# Designing a minibinder against a Legionellaceae protein

The target is the endospore appendages core domain-containing protein from Legionellaceae.

Target sequence: MTKYIHLSIVLLIGFLCSQAHAQKTINLSPNETKLLANNTLWTINATCTIQGSKRSHGKIKISVLKNKGTINGKNLSTGHATTVTVKNNSSISVSAEAGTQINLINLGNEGLQAVCNT

Starting binder: SPELAELARLAAAAGESEENLKKFMKQLKKEVLKEGMSEKEFDRIAKRFEEKRKELRKNGKSTQENFQKLMIETAIDLAKALN

Predicted complex (target, then binder):
Amino acid sequence: MTKYIHLSIVLLIGFLCSQAHAQKTINLSPNETKLLANNTLWTINATCTIQGSKRSHGKIKISVLKNKGTINGKNLSTGHATTVTVKNNSSISVSAEAGTQINLINLGNEGLQAVCNT
Amino acid sequence: SPELAELARLAAAAGESEENLKKFMKQLKKEVLKEGMSEKEFDRIAKRFEEKRKELRKNGKSTQENFQKLMIETAIDLAKALN
């Protein structure tokens, strides 16, 4: 009988502890490519703020290698890509379904940093 | 108890990967079988959980909220079966 109470408390605590906001920083040198994956069991929604290009526009190519998501509201599935023109403090809205893999490439000649918050 | 502490850790991480979900379900099975649940009953509840997870993916509804709701529903199923 007491184990039912403990089991319920354990599951409740575990469930409540899974509710966290995260920040990730992604650095891209010129022409650098990075593979990113949503390994979680749910869709991740993130807002990414771009840093690093104070006076000129940068370009980032975003390719979906597996599953699907959206970039600034544009739906992308496996085999499709979009290019986003960015400047310092630009925001990119990202939605990635569970298991989605994307490939990022910095097409510009300056380093960029994306600070993503979920 | 060390077993319940491990279950809590696994519950908190269960949605972070398929590997973590598997670890959580394995430990959860171990604990409910200790409480007297048959393997058949646990497997039935686990199968229902997986079928509903597949439905969420099929319908584009695999949100964190819906995963958490499914986890709660499954915990309720287990609690009813232990009574």

Every structure and outcome here is computed rather than measured, with each effect judged by comparing modelled interfaces.

## Binder helices 1 and 2

Would A11L/S17K hurt how this binder sticks to the target?

Prediction: Yes, badly. Binder A11, in helix 1, sits against target G14, while binder loop residue S17 only grazes target N39 to L41. The variant cannot be placed reliably on the target. Leucine may be too bulky for such a close approach to glycine, though either substitution could be responsible. The starting design stays.

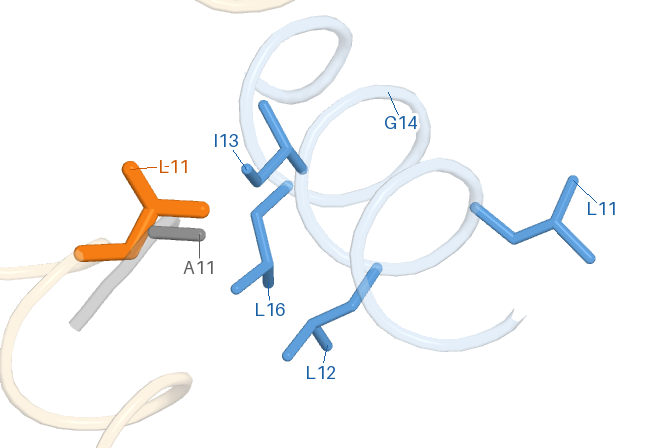
A11L near target L11, G14 and L16, with the old side chain gray, the new one orange and target residues blue. Each close-up shows one of several predicted models, with close polar atoms joined by dashes; only those that persist from model to model count as bonds in the text.

Relative to the starting design, is E35M/Q68T a tighter or a looser binder?

Prediction: Neither, so it is set aside. In binder helix 2, position 35 trades a salt bridge with target K3 for nonpolar contact with target L7. In helix 4, position 68 loses target F15. The gains and losses may cancel.

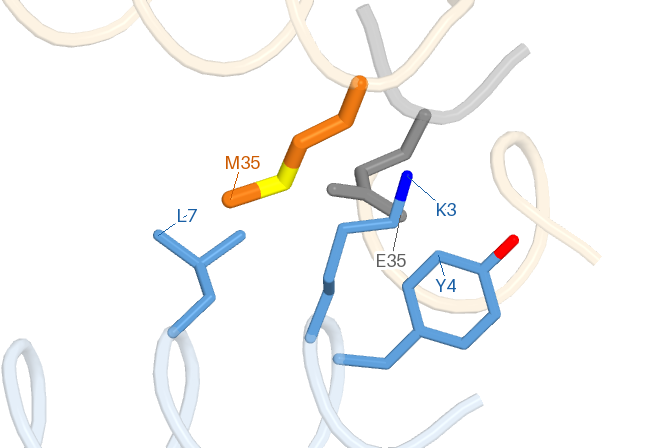
E35M beside target K3, Y4 and L7.

## Around target W42 and Y4

Could T63A/F67M give the binder a tighter hold?

Prediction: No, a far looser one. Binder F67, in helix 4, rests on target L41 and W42, whereas binder loop residue T63 merely brushes W42. No dependable arrangement emerges for the variant, suggesting that this hydrophobic patch needs the phenyl ring.

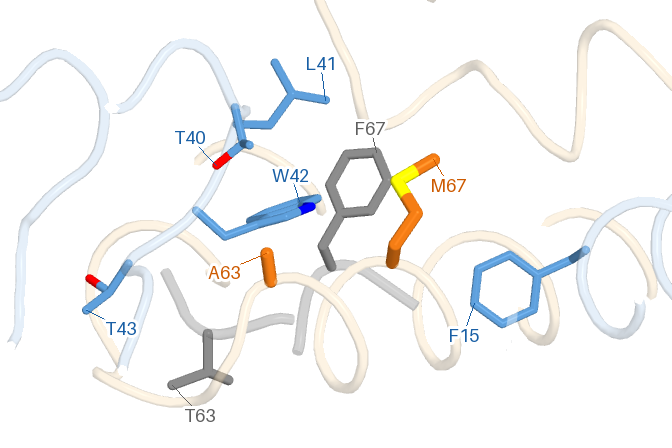
T63A/F67M near target F15, L41 and W42.

Does Q64M/Q68S help, hurt or make no difference?

Prediction: It hurts. Binder position 64, in helix 4, still meets target W42, but methionine lacks glutamine's amide, and the hydrogen bond to the backbone of target S18 disappears. The short serine at 68 loses target F15. The binder also shifts, and its L82 leaves target Y4.

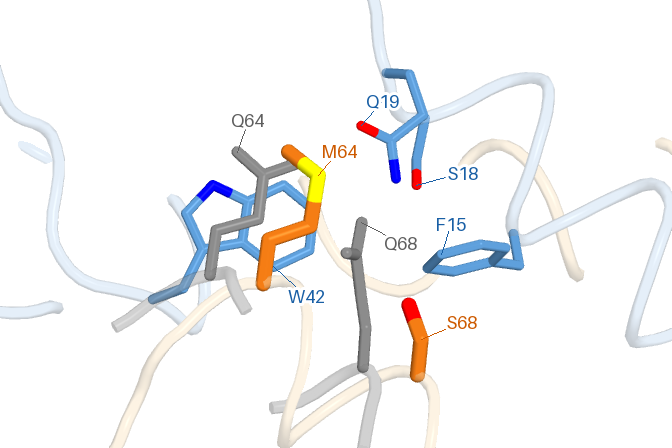
Q64M/Q68S with target F15, S18, Q19 and W42.

How does E35M/L82K stack up against the best design so far, still the starting one?

Prediction: Ahead of it, and both substitutions are kept. Binder M35 gives up the salt bridge to target K3 but makes a backbone hydrogen bond to it and lies against target Y4. Binder position 82, in the terminal loop, largely releases Y4, while binder M37 gains packing and a backbone hydrogen bond there. Flexible methionines plausibly suit this aromatic ring. Since E35M brought no gain alongside Q68T, it cannot take the credit alone.

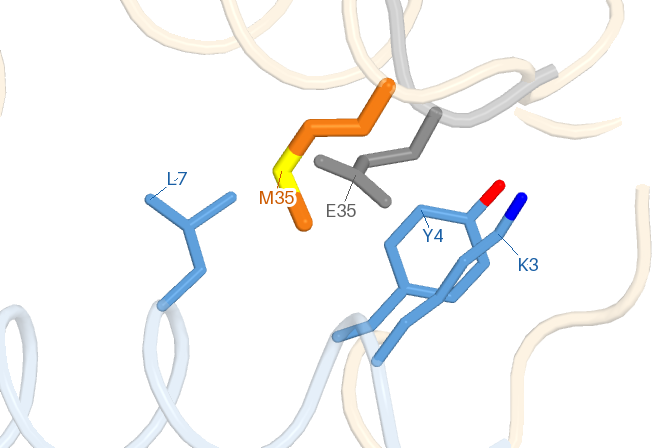
E35M with target K3, Y4 and L7.

Suppose E16T/S62M/Q68T comes next: what happens to binding?

Prediction: It increases, and all three carry forward. Binder loop position 62 keeps its backbone hydrogen bond with target T43 and now also lays a side chain against W42. Binder position 68 exchanges a hydrogen bond to target S18 for contact with F15, while binder position 16 stays at the fringe, near target N39 and T40. Covering the aromatic rings may explain the gain.

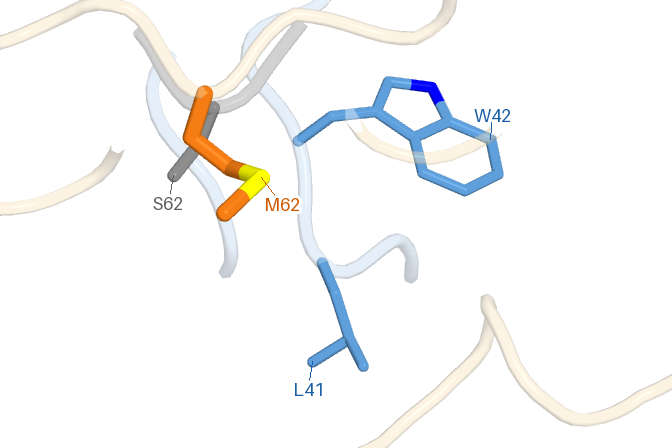
S62M beside target L41 and W42.

Would L21G/R53L weaken the binder's grip?

Prediction: Yes, severely. Binder L21, in helix 2, presses on target L41, which binder R53 in helix 3 hardly reaches. The variant has no convincing placement. Glycine removes the hydrophobic side chain and tends to destabilize helices, and either effect could matter.

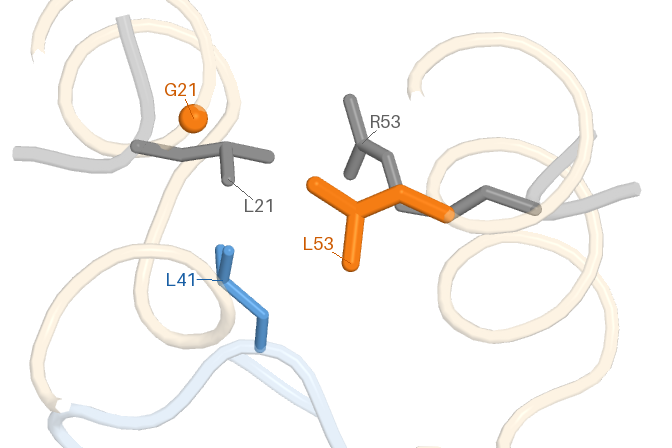
L21G/R53L laid onto the earlier design's pose, near target L41.

Compared with the best design so far, is T16Q/M62L tighter or looser?

Prediction: Looser. Binder position 16 remains marginal. Binder L62 preserves the backbone bond to target T43 but loses W42, perhaps because branched leucine lacks methionine's reach.

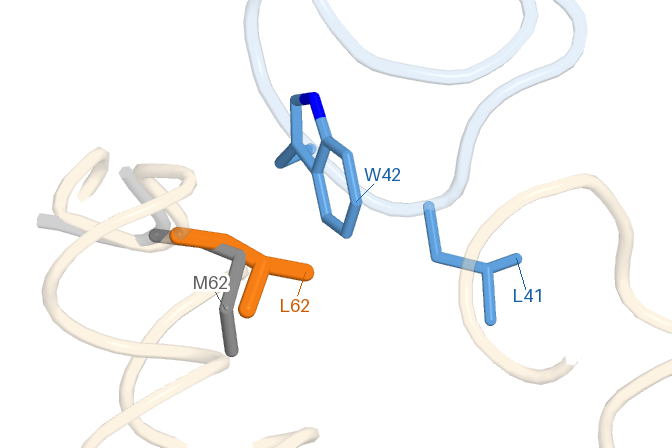
M62L beside target L41 and W42.

## Along the target helix

Could A11R/A14V strengthen the hold?

Prediction: No, it becomes much weaker. Binder R11 retains target L11 and G14, adds V10 and hydrogen-bonds to the backbone of target L11. Binder position 14 only skims target L41, before and after. These contacts do not explain the drop, though both larger residues tried at position 11 accompany heavy losses, hinting at limited room.

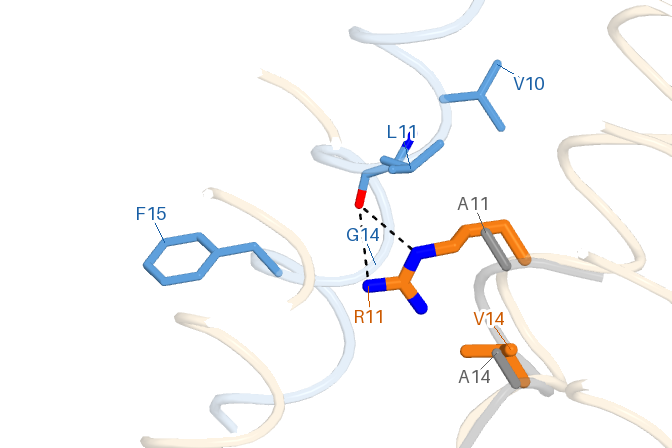
A11R/A14V with target V10, L11, G14 and F15.

How does A14Y/K82I rate: helpful, harmful or neutral?

Prediction: Very harmful. In helix 1, binder Y14 reaches target G14, while binder position 82 moves from grazing target Y4 to grazing K3. The binder shifts, and its A11 loses target L11 and G14 despite gaining V10. The large ring may displace that snug alanine.

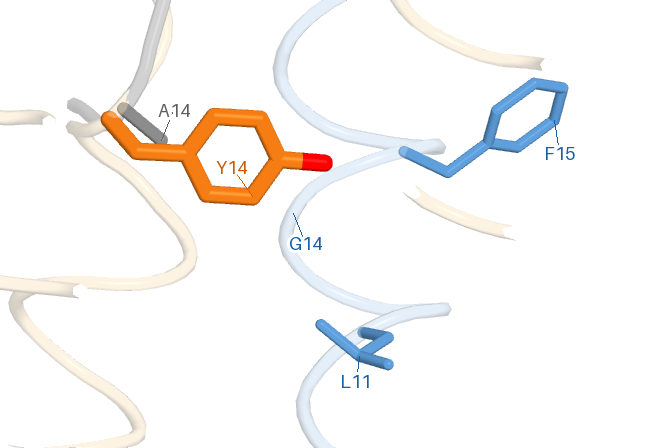
A14Y near target L11, G14 and F15.

Where does L4N/L78A/K80Q stand against the best design so far?

Prediction: Behind it. Binder N4 still meets target V10, but offers a polar amide to a nonpolar side chain. In binder helix 4, position 78 loses faint contacts with target S8 and L11, and position 80 with target M1. Poorer hydrophobic cover is a possible cause.

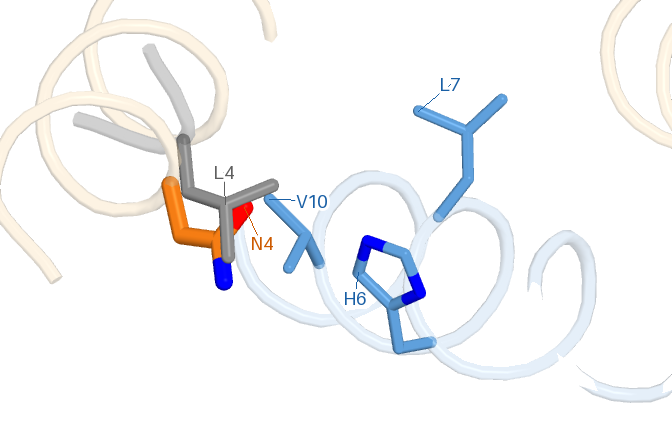
L4N with target H6, L7 and V10.

## Binder helices 2 and 4 and the nearby loops

If L21V/Q64N is introduced, what becomes of binding?

Prediction: It falls sharply. Binder L21 contacts target L41, and binder Q64 both touches target W42 and hydrogen-bonds to Q19. With both shortened, no trustworthy complex emerges. Each substitution preserves chemical character, so reach may matter, as may the lower helix propensity of valine and asparagine.

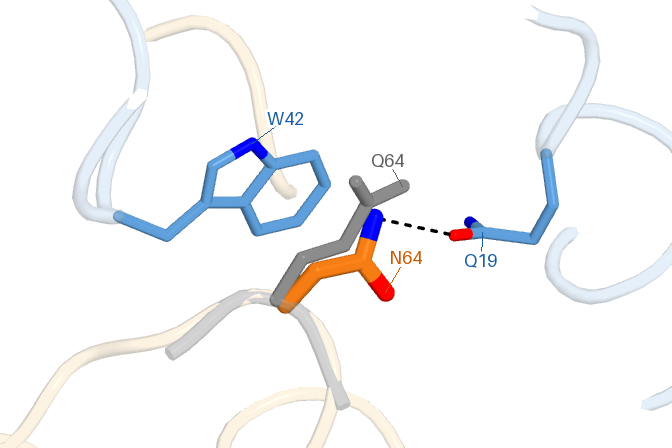
Q64N near target Q19 and W42.

Would M62A/N83Q harm binding?

Prediction: Yes. Binder A62 keeps the backbone bond with target T43 but, like serine and leucine, does not pack against W42. At the binder's C terminus, position 83 swaps a hydrogen bond to target Y4 for contact with K3. Either loss could contribute.

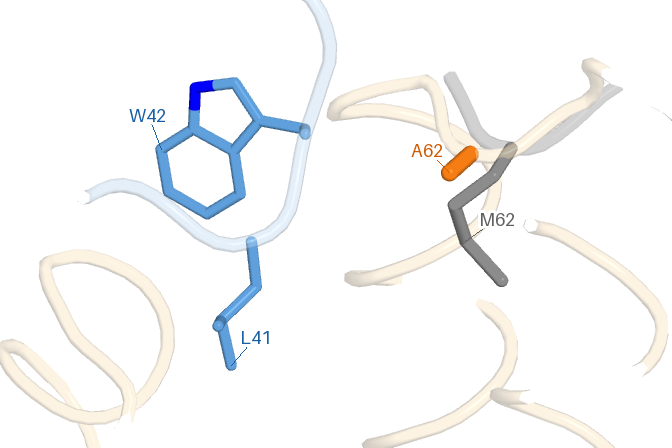
M62A beside target L41 and W42.

Is L28R/A75N a tighter or a looser binder than the best design so far?

Prediction: Far looser. Binder A75 nestles against target S8 and L12, with a backbone hydrogen bond to S8, and binder L28 lightly touches target L11. Neither replacement keeps a lasting contact, and the binder moves, losing helix 1 contacts with target V10, L11 and G14. Larger polar groups probably fit this mostly nonpolar face poorly.

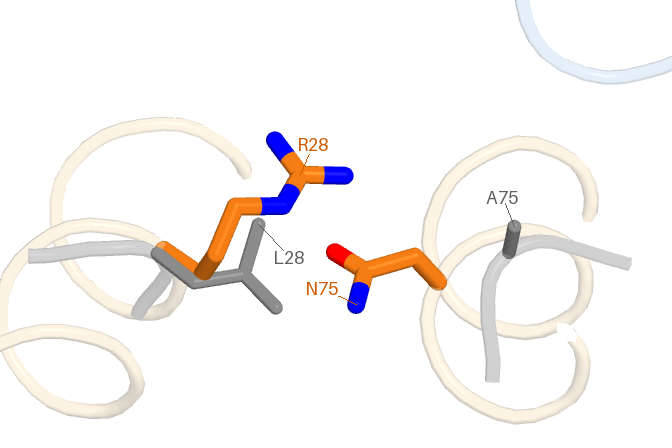
L28R/A75N with the old binder laid onto the new pose and no target residue close enough to draw.

Could M37I/F67Y make the hold firmer?

Prediction: No, it loosens greatly. Binder loop position 37 loses both its packing and its backbone bond with target Y4. Binder Y67 keeps target W42 but loses F15 and L41, and the binder shifts. The added hydroxyl may be unwelcome among these hydrophobic residues, though the loss at Y4 could matter as much.

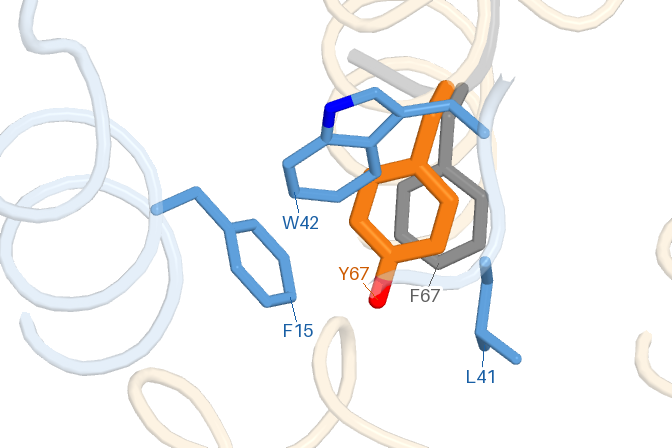
F67Y among target F15, L41 and W42.

## The binder's C terminus and helical surfaces

Is T16V/N83D a help, a hindrance or neither?

Prediction: A hindrance. Binder D83 keeps the hydrogen bond to target Y4 and adds a salt bridge with K3, while binder V16 stays peripheral. The contacts leave this decline unexplained.

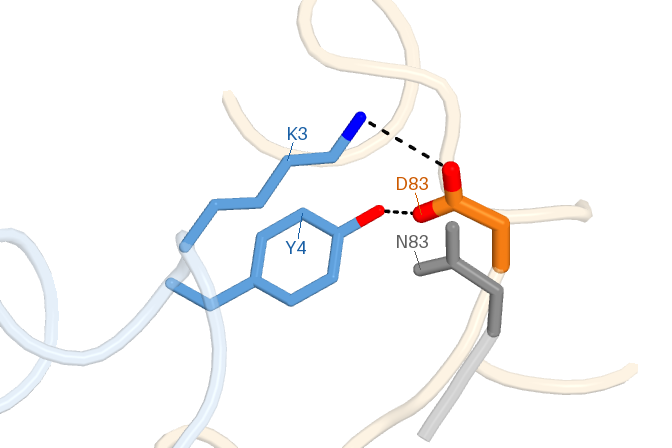
N83D beside target K3 and Y4.

How does F24M/R48K compare with the best design so far?

Prediction: It comes out ahead, and both substitutions are kept. Binder position 24, in helix 2, touches target L11 before and after, while position 48, in helix 3, has no stable contact either way. Binder A11 gains target F15 and binder A79 gains target I5, although binder L7 loses target L7. Flexible methionine may let the helices settle together better, but this round does not separate the two substitutions.

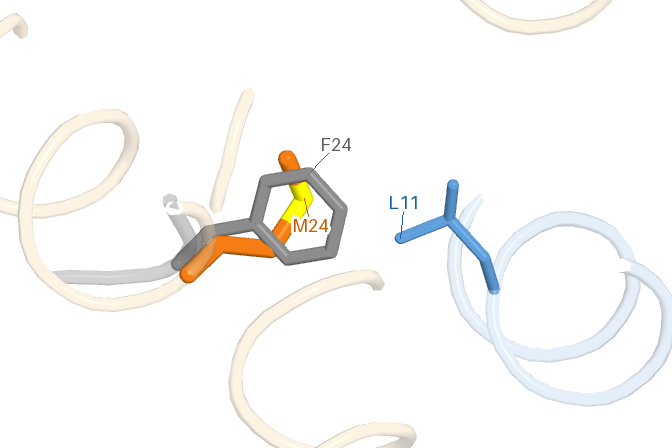
F24M beside target L11.

What happens to binding when A13E/I76K is added?

Prediction: It stays about level, and the pair is not kept. Neither binder position, in helices 1 and 4, engages the target before or after, which may be why charges are tolerated. Binder L78 gains target L7 and S8 without evident benefit.

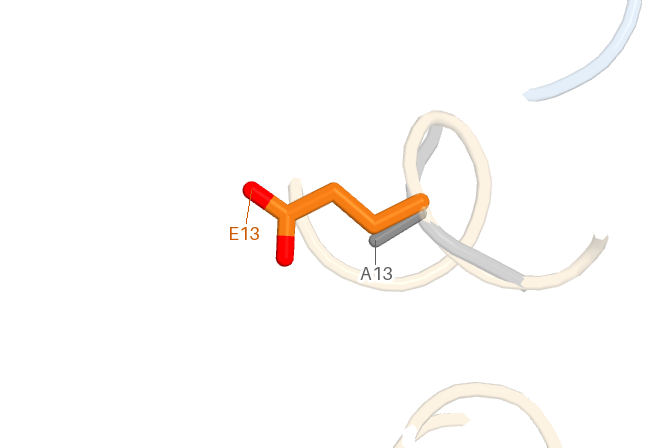
A13E, with no target residue close enough to draw.

## What this target wants from a binder

The best design overall carries E16T/F24M/E35M/R48K/S62M/Q68T/L82K and is predicted to bind far better than the start.

Final sequence: SPELAELARLAAAAGTSEENLKKMMKQLKKEVLKMGMSEKEFDRIAKKFEEKRKELRKNGKMTQENFTKLMIETAIDLAKAKN

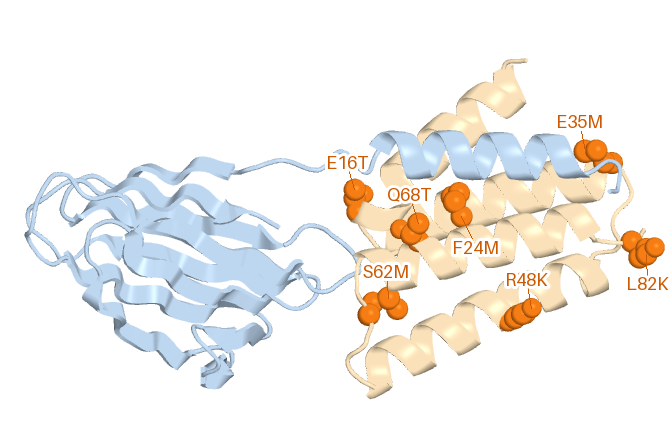
The final complex, with the target pale blue, the binder pale orange and side chains that differ from the start as orange spheres.

Along the target helix, the predictions favor a close, mostly nonpolar fit: binder L4 and L7 on target V10, binder M24 and M71 on target L11, and binder T68 on target F15. They also favor small alanines at binder position 11, facing target G14, and position 75, facing target S8 and L12.

At target L41 and W42, the preferred binder residues are leucine at 21, methionine at 62, hydrogen-bonding glutamine at 64 and phenylalanine at 67. Around target Y4, they are the nonpolar V32, M35 and M37, with N83 supplying a hydrogen bond.

The predictions argue against bulk at binder positions 11, 14 and 75, shorter side chains at 21 and 62, and replacing F67 even with tyrosine. An added salt bridge is no guarantee of a predicted gain. Because every round changes several residues together, each of these preferences remains an inference.